Nanobody substitutions against a bacterial REase AHJR-like domain

The chemical problem at this site is to cover a helical surface where acidic side chains, an arginine, aromatic rings and very small residues lie close together. A binder has to bury the nonpolar parts while leaving each charge with a partner or with water. The target is a bacterial REase AHJR-like domain-containing protein, possibly one domain of it, and the binder is a nanobody. No experiment stands behind these structures or binding outcomes; all are predictions.

Target sequence: MPKRASQAEHDSMVEFLADALYGRDMKDVTADIPGYKRPQTITLPGYKDGHTPDVTAYDGNQLIIYEVETADSINDPHTEEQWKLFAEYALQNNAVFYVTVPPMEIASARKRVKELNLDIKVVTVP

Starting nanobody: QVQLQESGGGLVQAGGSLRLSCAASGSISSIKVMGWYRQAPGKQREFVAISRGSLSEYAGSVKGRFTISRDNAKNTVYLQMNSLEPEDTAVYYCNVVKRGQKYWGQGTQVTVSA

Predicted structure:
Amino acid sequence: MPKRASQAEHDSMVEFLADALYGRDMKDVTADIPGYKRPQTITLPGYKDGHTPDVTAYDGNQLIIYEVETADSINDPHTEEQWKLFAEYALQNNAVFYVTVPPMEIASARKRVKELNLDIKVVTVP
Amino acid sequence: QVQLQESGGGLVQAGGSLRLSCAASGSISSIKVMGWYRQAPGKQREFVAISRGSLSEYAGSVKGRFTISRDNAKNTVYLQMNSLEPEDTAVYYCNVVKRGQKYWGQGTQVTVSA
């Protein structure tokens, strides 16, 4: 499914998130926008496809993975694949995986996390 | 390409208040991440507060005493500092983050006497 209505919204949220993390002195902030090193693609044995997170950073030695979703992406099959991969990777590597959404979408994102039975933390980006 | 000018520092007695201001100019459209850091003599510069969109975050040592706010029409961020303690003595720096770059002001001295 296309990332249709909100590619500009998504990219603005990624930039905002990365700038906020960098402004907070998080270590090694990466993001797929100008001014940051691109995040590395995450792969795991047993998963057909790797996926590249929107933003990563370190809190001390702990890797933090962020995926930014808009209202129209929360229920996409591609998003589900990403969430499953990142959640499993975070579990295996003692990392934290956040799904980051606009404030209006926090309830729908949390509902989707529950439907998928995943251990994902849902936060907002203003 | 972004210039920052702090003001409002000075000498104040413990328990007092100061309000710092930081005006941004230059290539400032779309700046949404502004903040305050401080550096005491012999210490590393440390985070104080950040304003990001409608949200604010604070260092634990200042939470409840300091309030960051911003006036987007003036591209100005403020730090209201209440219940000041001698340990708050430092040079306070405004910063802005734009597309992975930090821009810093020259700093303003805050001195809190016992």

Numbering is sequential along each chain, with no antibody scheme applied. In the starting model, the nanobody's CDR1 and CDR2 lie against target F16 and A20, CDR3 meets E15, D19, Y22 and D25, and framework and CDR2 residues cover G23 to D25. Every substitution is in the nanobody, and each mutant is compared with the parent sequence, the best design up to that point.

Mutant 1. After E to W at position 57 and V to M at position 97, the binder is predicted to show a large loss in affinity. In the parent, E57 of CDR2 forms a salt bridge with target R24, and V97 of CDR3 packs against target D19. Tryptophan removes the charge and methionine lengthens the side chain. No reliable pose emerges, so the damage cannot be traced to either.

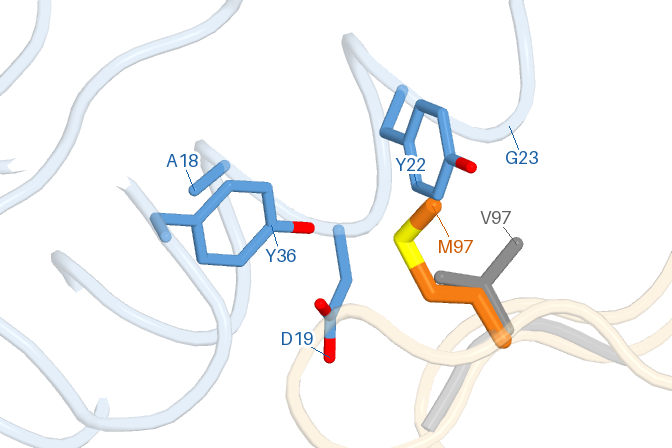
V to M at position 97, laid onto the parent's pose near target D19, Y22 and G23, with the old side chain gray, the new one orange and target residues blue. Dashes in these pictures mark polar contacts in a single prediction; only those that persist from model to model count as bonds in the text.

Mutant 2. The computed consequence of E to K at position 57 and G to R at position 100 is greatly weakened binding. The model cannot place this mutant with confidence. Lysine would put a positive charge beside target R24. In CDR3, G100 hydrogen-bonds to target D19 through its backbone, and adding a side chain could disturb that close approach.

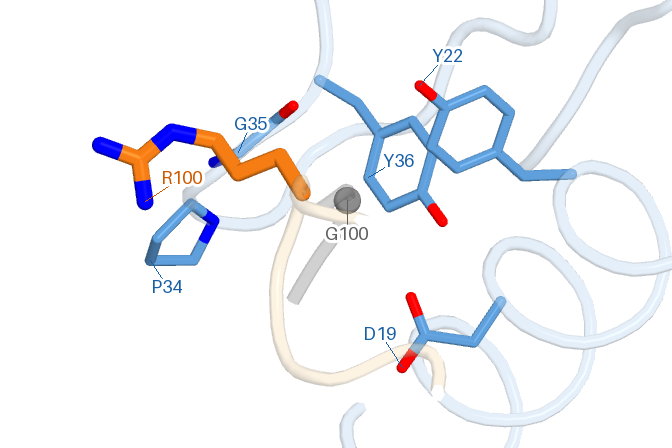
G to R at position 100, laid onto the parent's pose near target D19, Y22 and Y36.

Mutant 3. It seems that L to M at position 55 with V to H at position 97 is strongly unfavorable to predicted binding. L55 of CDR2 normally rests on the target's terminal P126, but the mutant has no dependable pose. Methionine is a mild replacement, so the larger, polar histidine at the D19 contact is the likelier cause, although neither is tested alone.

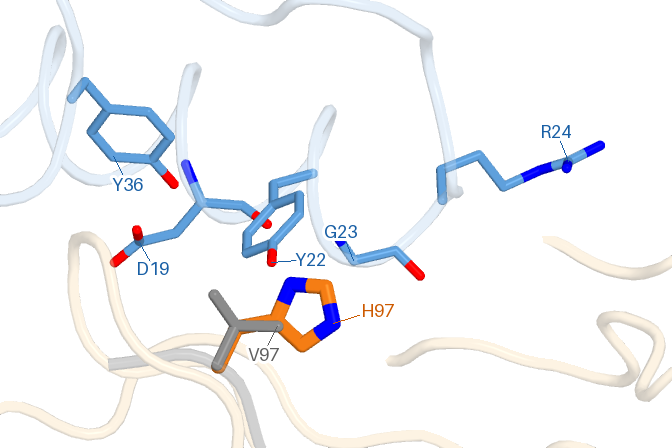
V to H at position 97, laid onto the parent's pose near target D19, Y22 and G23.

Mutant 4. For R to F at position 52 and S to T at position 56, both in CDR2, the prediction is better binding. F52 covers the same target residues as the arginine, F16 and A20, and nanobody I50 gains packing against target R24. A neutral ring plausibly suits this nonpolar patch better than a charged group. Position 56 has no persistent target contact before or after, though an indirect contribution remains possible. Both substitutions enter the parent sequence.

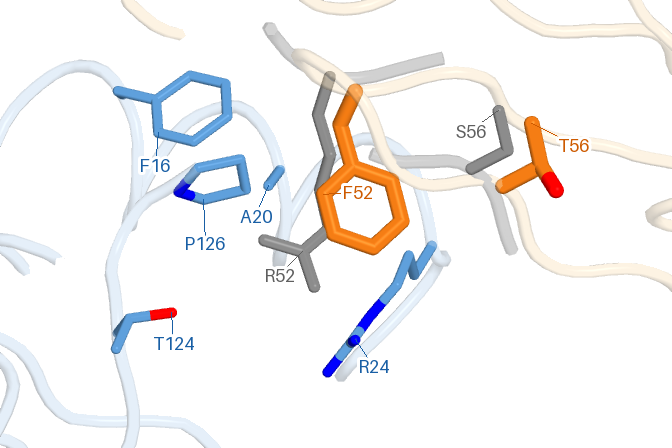
R to F at position 52 and S to T at position 56, with target F16, A20, R24 and P126.

Mutant 5. This mutant combines I to N at position 50 with R to N at position 99, and the computed verdict is strongly destabilizing for binding. In the parent, I50 of CDR2 lies over target G23 and R24, while R99 of CDR3 pairs with target E15 and hydrogen-bonds to D19 through its backbone. The mutant's placement is uncertain. Asparagine offers neither the nonpolar surface of isoleucine nor the reach and charge of arginine.

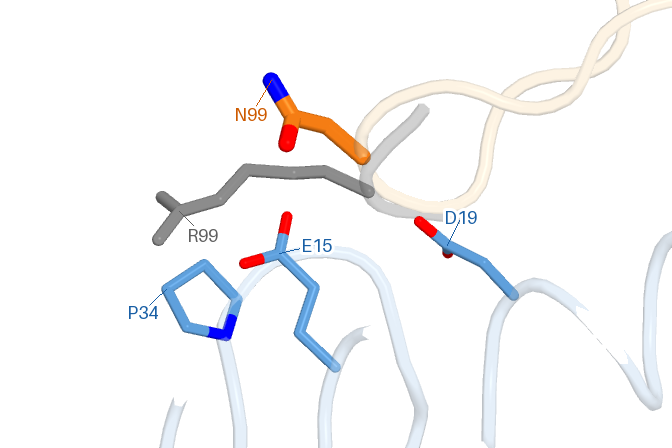
R to N at position 99, with target E15, D19 and P34.

Mutant 6. After S to N at position 29 and S to G at position 54, the binder is expected to show roughly the affinity of the parent sequence. Position 29 in CDR1 has no lasting target contact in either form. S54 in CDR2 only grazes target P126, and glycine gives up that touch. These peripheral serines appear to contribute little, and the parent is retained.

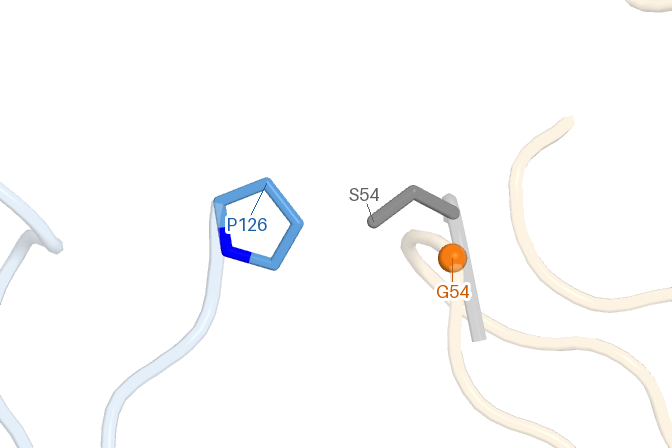
S to G at position 54, with target P126.

Mutant 7. The modelled consequence of V to G at position 33 and G to L at position 100 is much weaker binding, with no trustworthy pose. V33 of CDR1 sits against target F16, D19 and A20, and glycine would leave that space empty. Leucine adds bulk where the current parent's G100 backbone bonds to target D19 and Y36. Either could be enough.

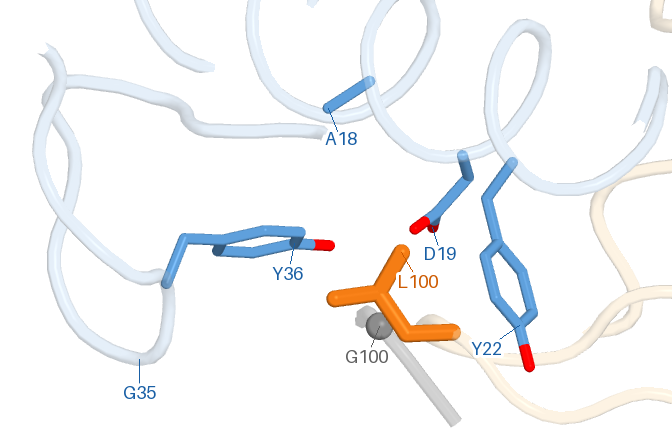
G to L at position 100, with target D19, Y22 and Y36.

Mutant 8. R to N at position 99 with G to V at position 100 appears highly unfavorable to predicted binding. The complex does not settle into a credible arrangement. Both of these CDR3 residues bond to target D19 through their backbones in the parent. Branched valine may restrict the loop shape those bonds need, while asparagine cannot keep the salt bridge to target E15.

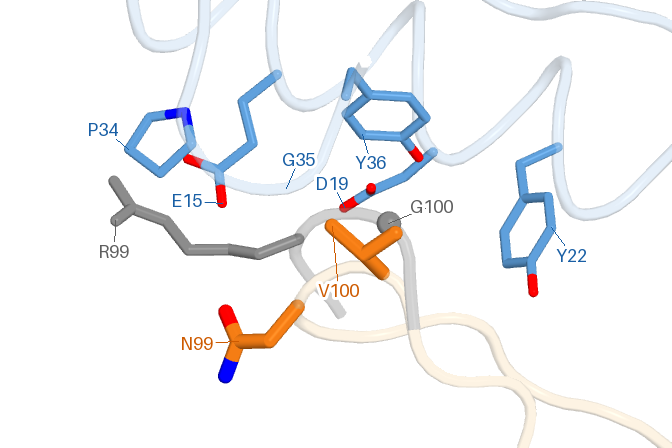
G to V at position 100 and R to N at position 99, with target E15, D19, Y22 and Y36.

Mutant 9. In short, S to P at position 54 with G to Y at position 100 is predicted to give far worse binding. There is no secure pose to inspect. Proline may constrain CDR2 near target P126, and tyrosine may crowd the approach to target D19. Arginine, leucine, valine and tyrosine at position 100 all accompany large losses, which suggests a need for glycine, although each comes with another substitution.

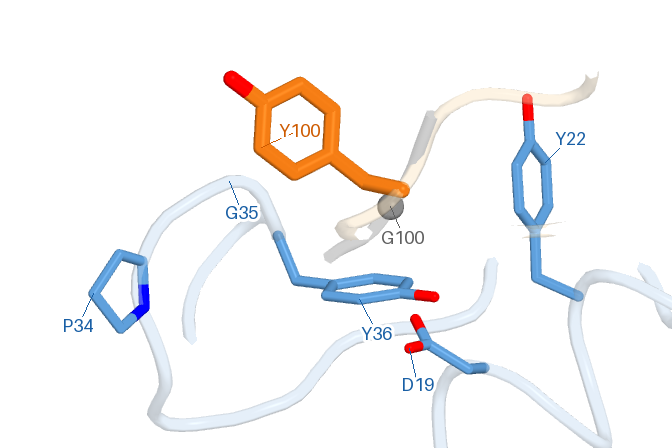
G to Y at position 100, with target D19, Y22, G35 and Y36.

Mutant 10. The changes are V to H at position 33 and F to W at position 52, and the prediction is strongly destabilizing for binding. H33 keeps the packing on target F16, D19 and A20 and adds a hydrogen bond to the F16 backbone. W52 still covers F16 and A20. These contacts do not explain the loss; perhaps two enlarged side chains fit poorly over the same patch.

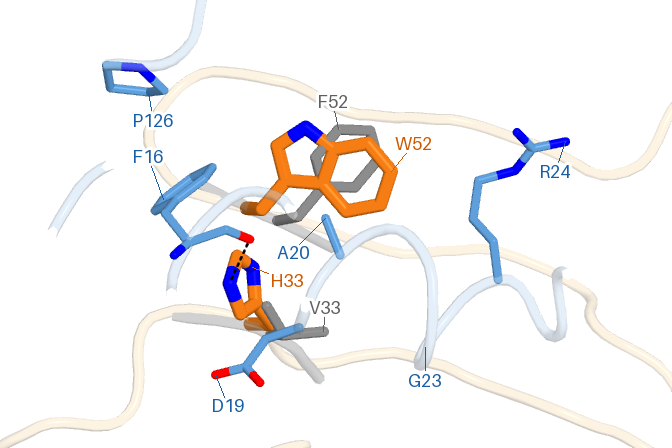
V to H at position 33 and F to W at position 52, with target F16, D19 and A20.

Mutant 11. After I to T at position 50 and R to H at position 99, the binder shows a computed loss in affinity. T50 keeps target R24 but leaves G23. H99 only brushes target E15, D19 and G35, without the salt bridge or backbone hydrogen bond of R99, and G100 loses its bond to target Y36. Shorter, mostly uncharged histidine is probably a poor partner for this acidic edge, and threonine supplies less nonpolar cover.

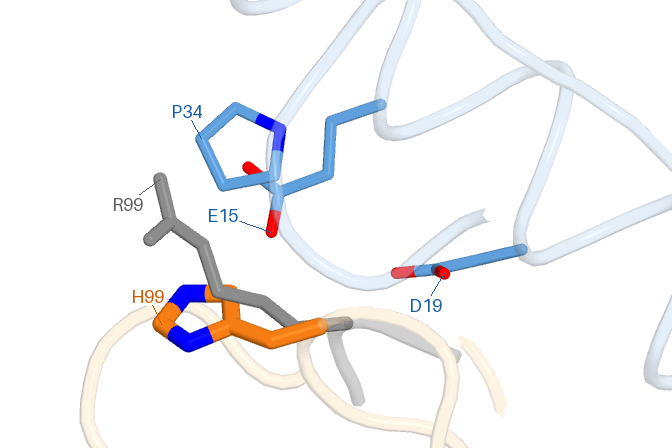
R to H at position 99, with target E15, D19 and P34.

Mutant 12. The expected consequence of I to V at position 50 and E to T at position 57 is preserved binding. V50 still covers target G23 and R24. T57 packs against R24 without a salt bridge, and framework F47 gains contact there. Hydrogen bonds from nanobody Y37 to target D25 and from G100 to target Y36 drop out. The R24 salt bridge thus seems dispensable when packing is maintained. The parent sequence stays.

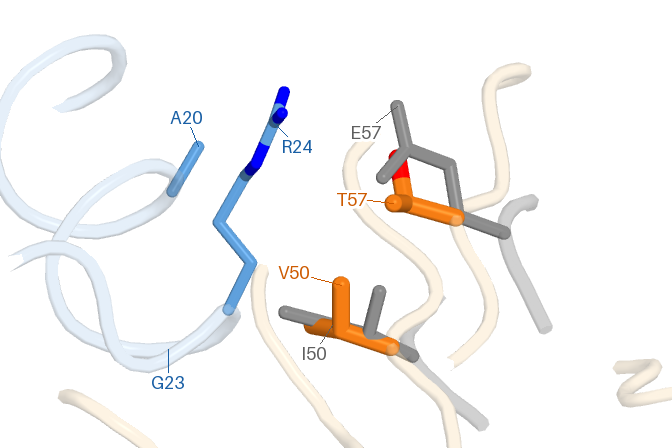
I to V at position 50 and E to T at position 57, with target A20, G23 and R24.

Mutant 13. It seems that I to L at position 50 with F to H at position 52 is unfavorable to modelled binding. L50 still meets target G23 and R24, and H52 still meets F16 and A20. Elsewhere, R99 loses its packing on target E15 and G100 its bond to target Y36. A polar ring may cover the nonpolar patch less well, but leucine's different branching could also matter.

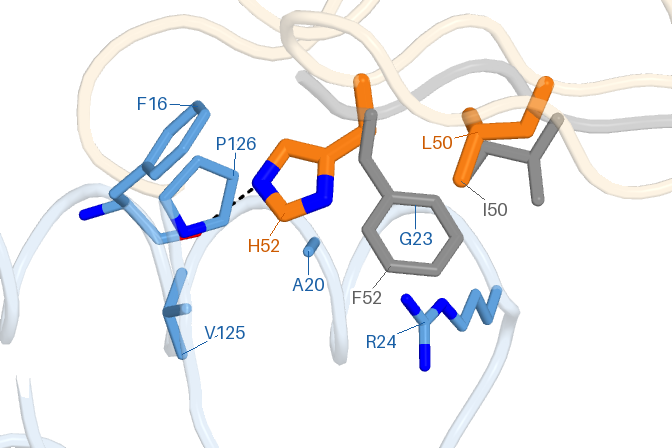
F to H at position 52 and I to L at position 50, with target F16, A20, G23 and R24.

Mutant 14. For F to D at position 52 and K to I at position 102, the prediction is much worse binding. D52 loses target A20 and puts a carboxylate against F16. In CDR3, I102 still packs on target Y22 but lacks the lysine's hydrogen bond to the Y22 backbone and its salt bridge to D25. Nanobody Y37 shifts its D25 bond to the backbone, and G100 loses Y36. Added packing by F47 and I50 apparently cannot offset these chemical mismatches.

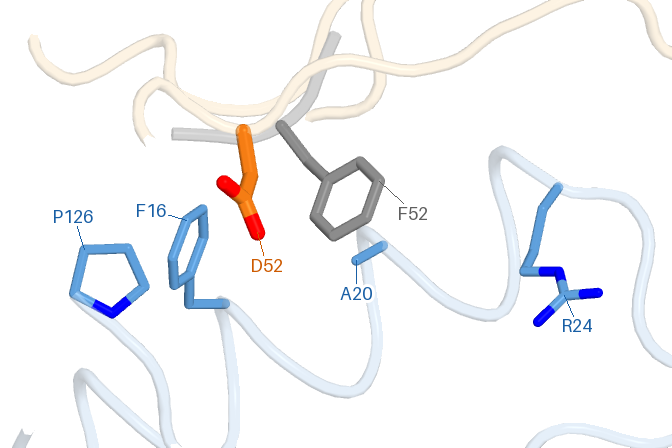
F to D at position 52, with target F16, A20 and R24.

Mutant 15. This mutant carries E to D at position 57 and K to I at position 98, and the computed verdict is stabilizing for binding. D57 keeps both packing and salt bridge with target R24, while CDR3 position 98 only skims target D19 in either form. F47 gains packing on R24 and I50 on A20, although the Y37 bond to D25 and the G100 bond to Y36 are lost. The shorter acid may allow closer seating, or isoleucine may steady CDR3. Both substitutions are carried into the parent sequence.

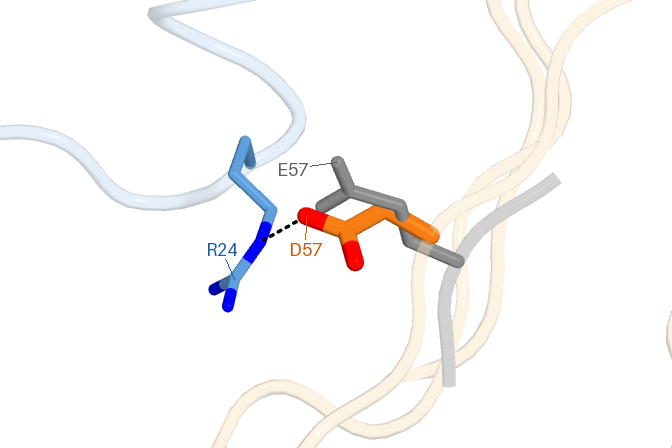
E to D at position 57, with target R24.

Mutant 16. After F to Y at position 52 and D to E at position 57, the binder is predicted to lose affinity relative to the new parent. Y52 packs on target F16 and A20, and E57 pairs with R24, so the unchanged contacts offer no explanation. The added hydroxyl may be unwelcome at the nonpolar patch, or the return to glutamate may undo part of the previous gain.

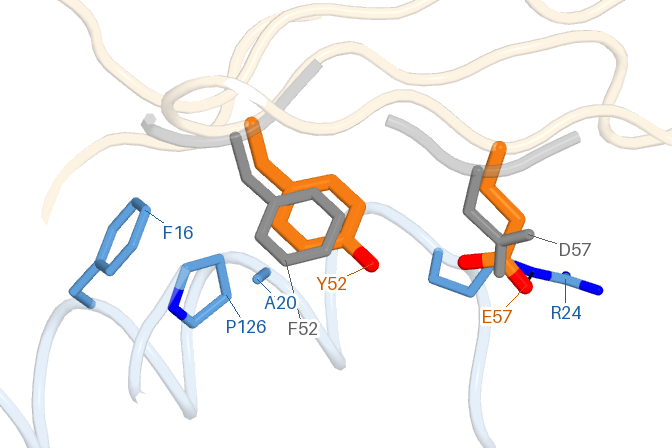
F to Y at position 52 and D to E at position 57, with target F16, A20 and R24.

Mutant 17. The computed consequence of V to L at position 33 and S to T at position 54 is sharply weakened binding. L33 retains target F16, D19 and A20, and T54, like serine, scarcely reaches P126. However, nanobody I50 loses its packing on A20 and R24. The longer leucine may prop the surfaces apart. Together with the glycine and histidine mutants, this suggests a narrow size preference at position 33.

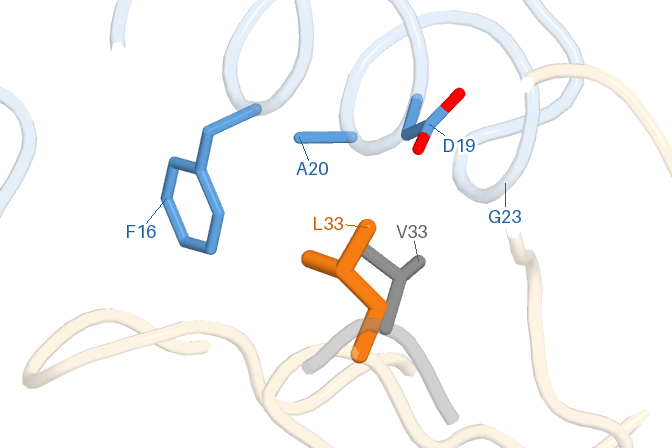
V to L at position 33, with target F16, D19, A20 and G23.

Mutant 18. S to W at position 54 with K to V at position 102 looks unfavorable to predicted binding. W54 gains packing on target P103 and P126, and F47 on target D25, while D57 loses packing on R24. V102 still touches target Y22 but forfeits the hydrogen bond to its backbone and the D25 salt bridge. As with isoleucine here, the missing amine is a plausible cause that extra packing does not repay.

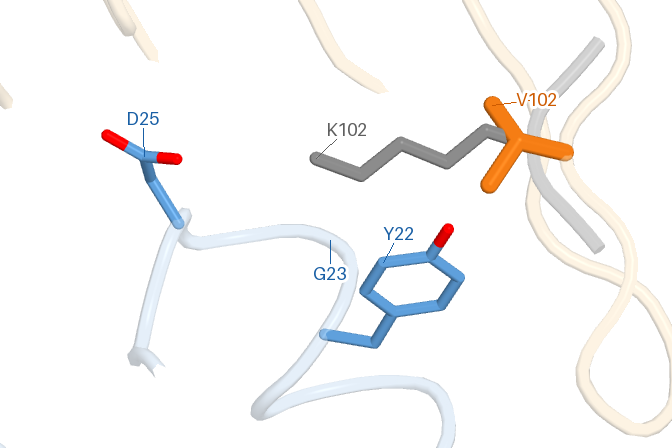
K to V at position 102, with target Y22, G23 and D25.

The best design overall is mutant 15, which differs from the start by R to F at position 52, S to T at position 56, E to D at position 57 and K to I at position 98. It is predicted to bind far better than the starting nanobody, with a moderately confident modelled interface.

Final nanobody: QVQLQESGGGLVQAGGSLRLSCAASGSISSIKVMGWYRQAPGKQREFVAISFGSLTDYAGSVKGRFTISRDNAKNTVYLQMNSLEPEDTAVYYCNVVIRGQKYWGQGTQVTVSA

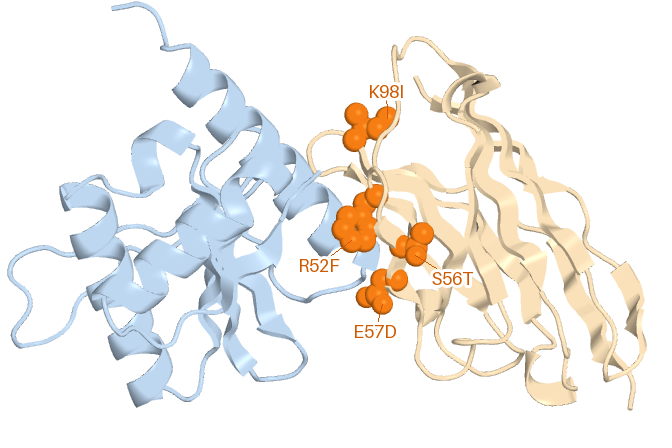
The whole final complex, with the target pale blue, the binder pale orange and the side chains that differ from the start as orange spheres.

What this target wants from a binder is inferred from paired substitutions, so individual preferences remain tentative. Over target F16 and A20, the predictions favor compact nonpolar cover from valine at position 33 and phenylalanine at 52, with K32 also resting on F16. Over G23 and R24 they favor a branched aliphatic residue at 50, isoleucine or valine, alongside F47. Position 57 does best as aspartate paired with R24, in the company of I98, although threonine is tolerated alongside V50.

Along the acidic side, the predictions favor V97 against target D19, with R99 and G100 bonding to D19 through their backbones and the long R99 side chain lying against E15. K102 supplies an amine for the Y22 backbone and D25, and Y37 bonds to the backbone at G23 and D25. The changes to avoid, by these predictions, are resizing position 33, enlarging 97, adding any side chain at 100, introducing polar or charged groups at 50 or 52, placing a positive or bulky residue at 57, and removing the basic side chains at 99 and 102.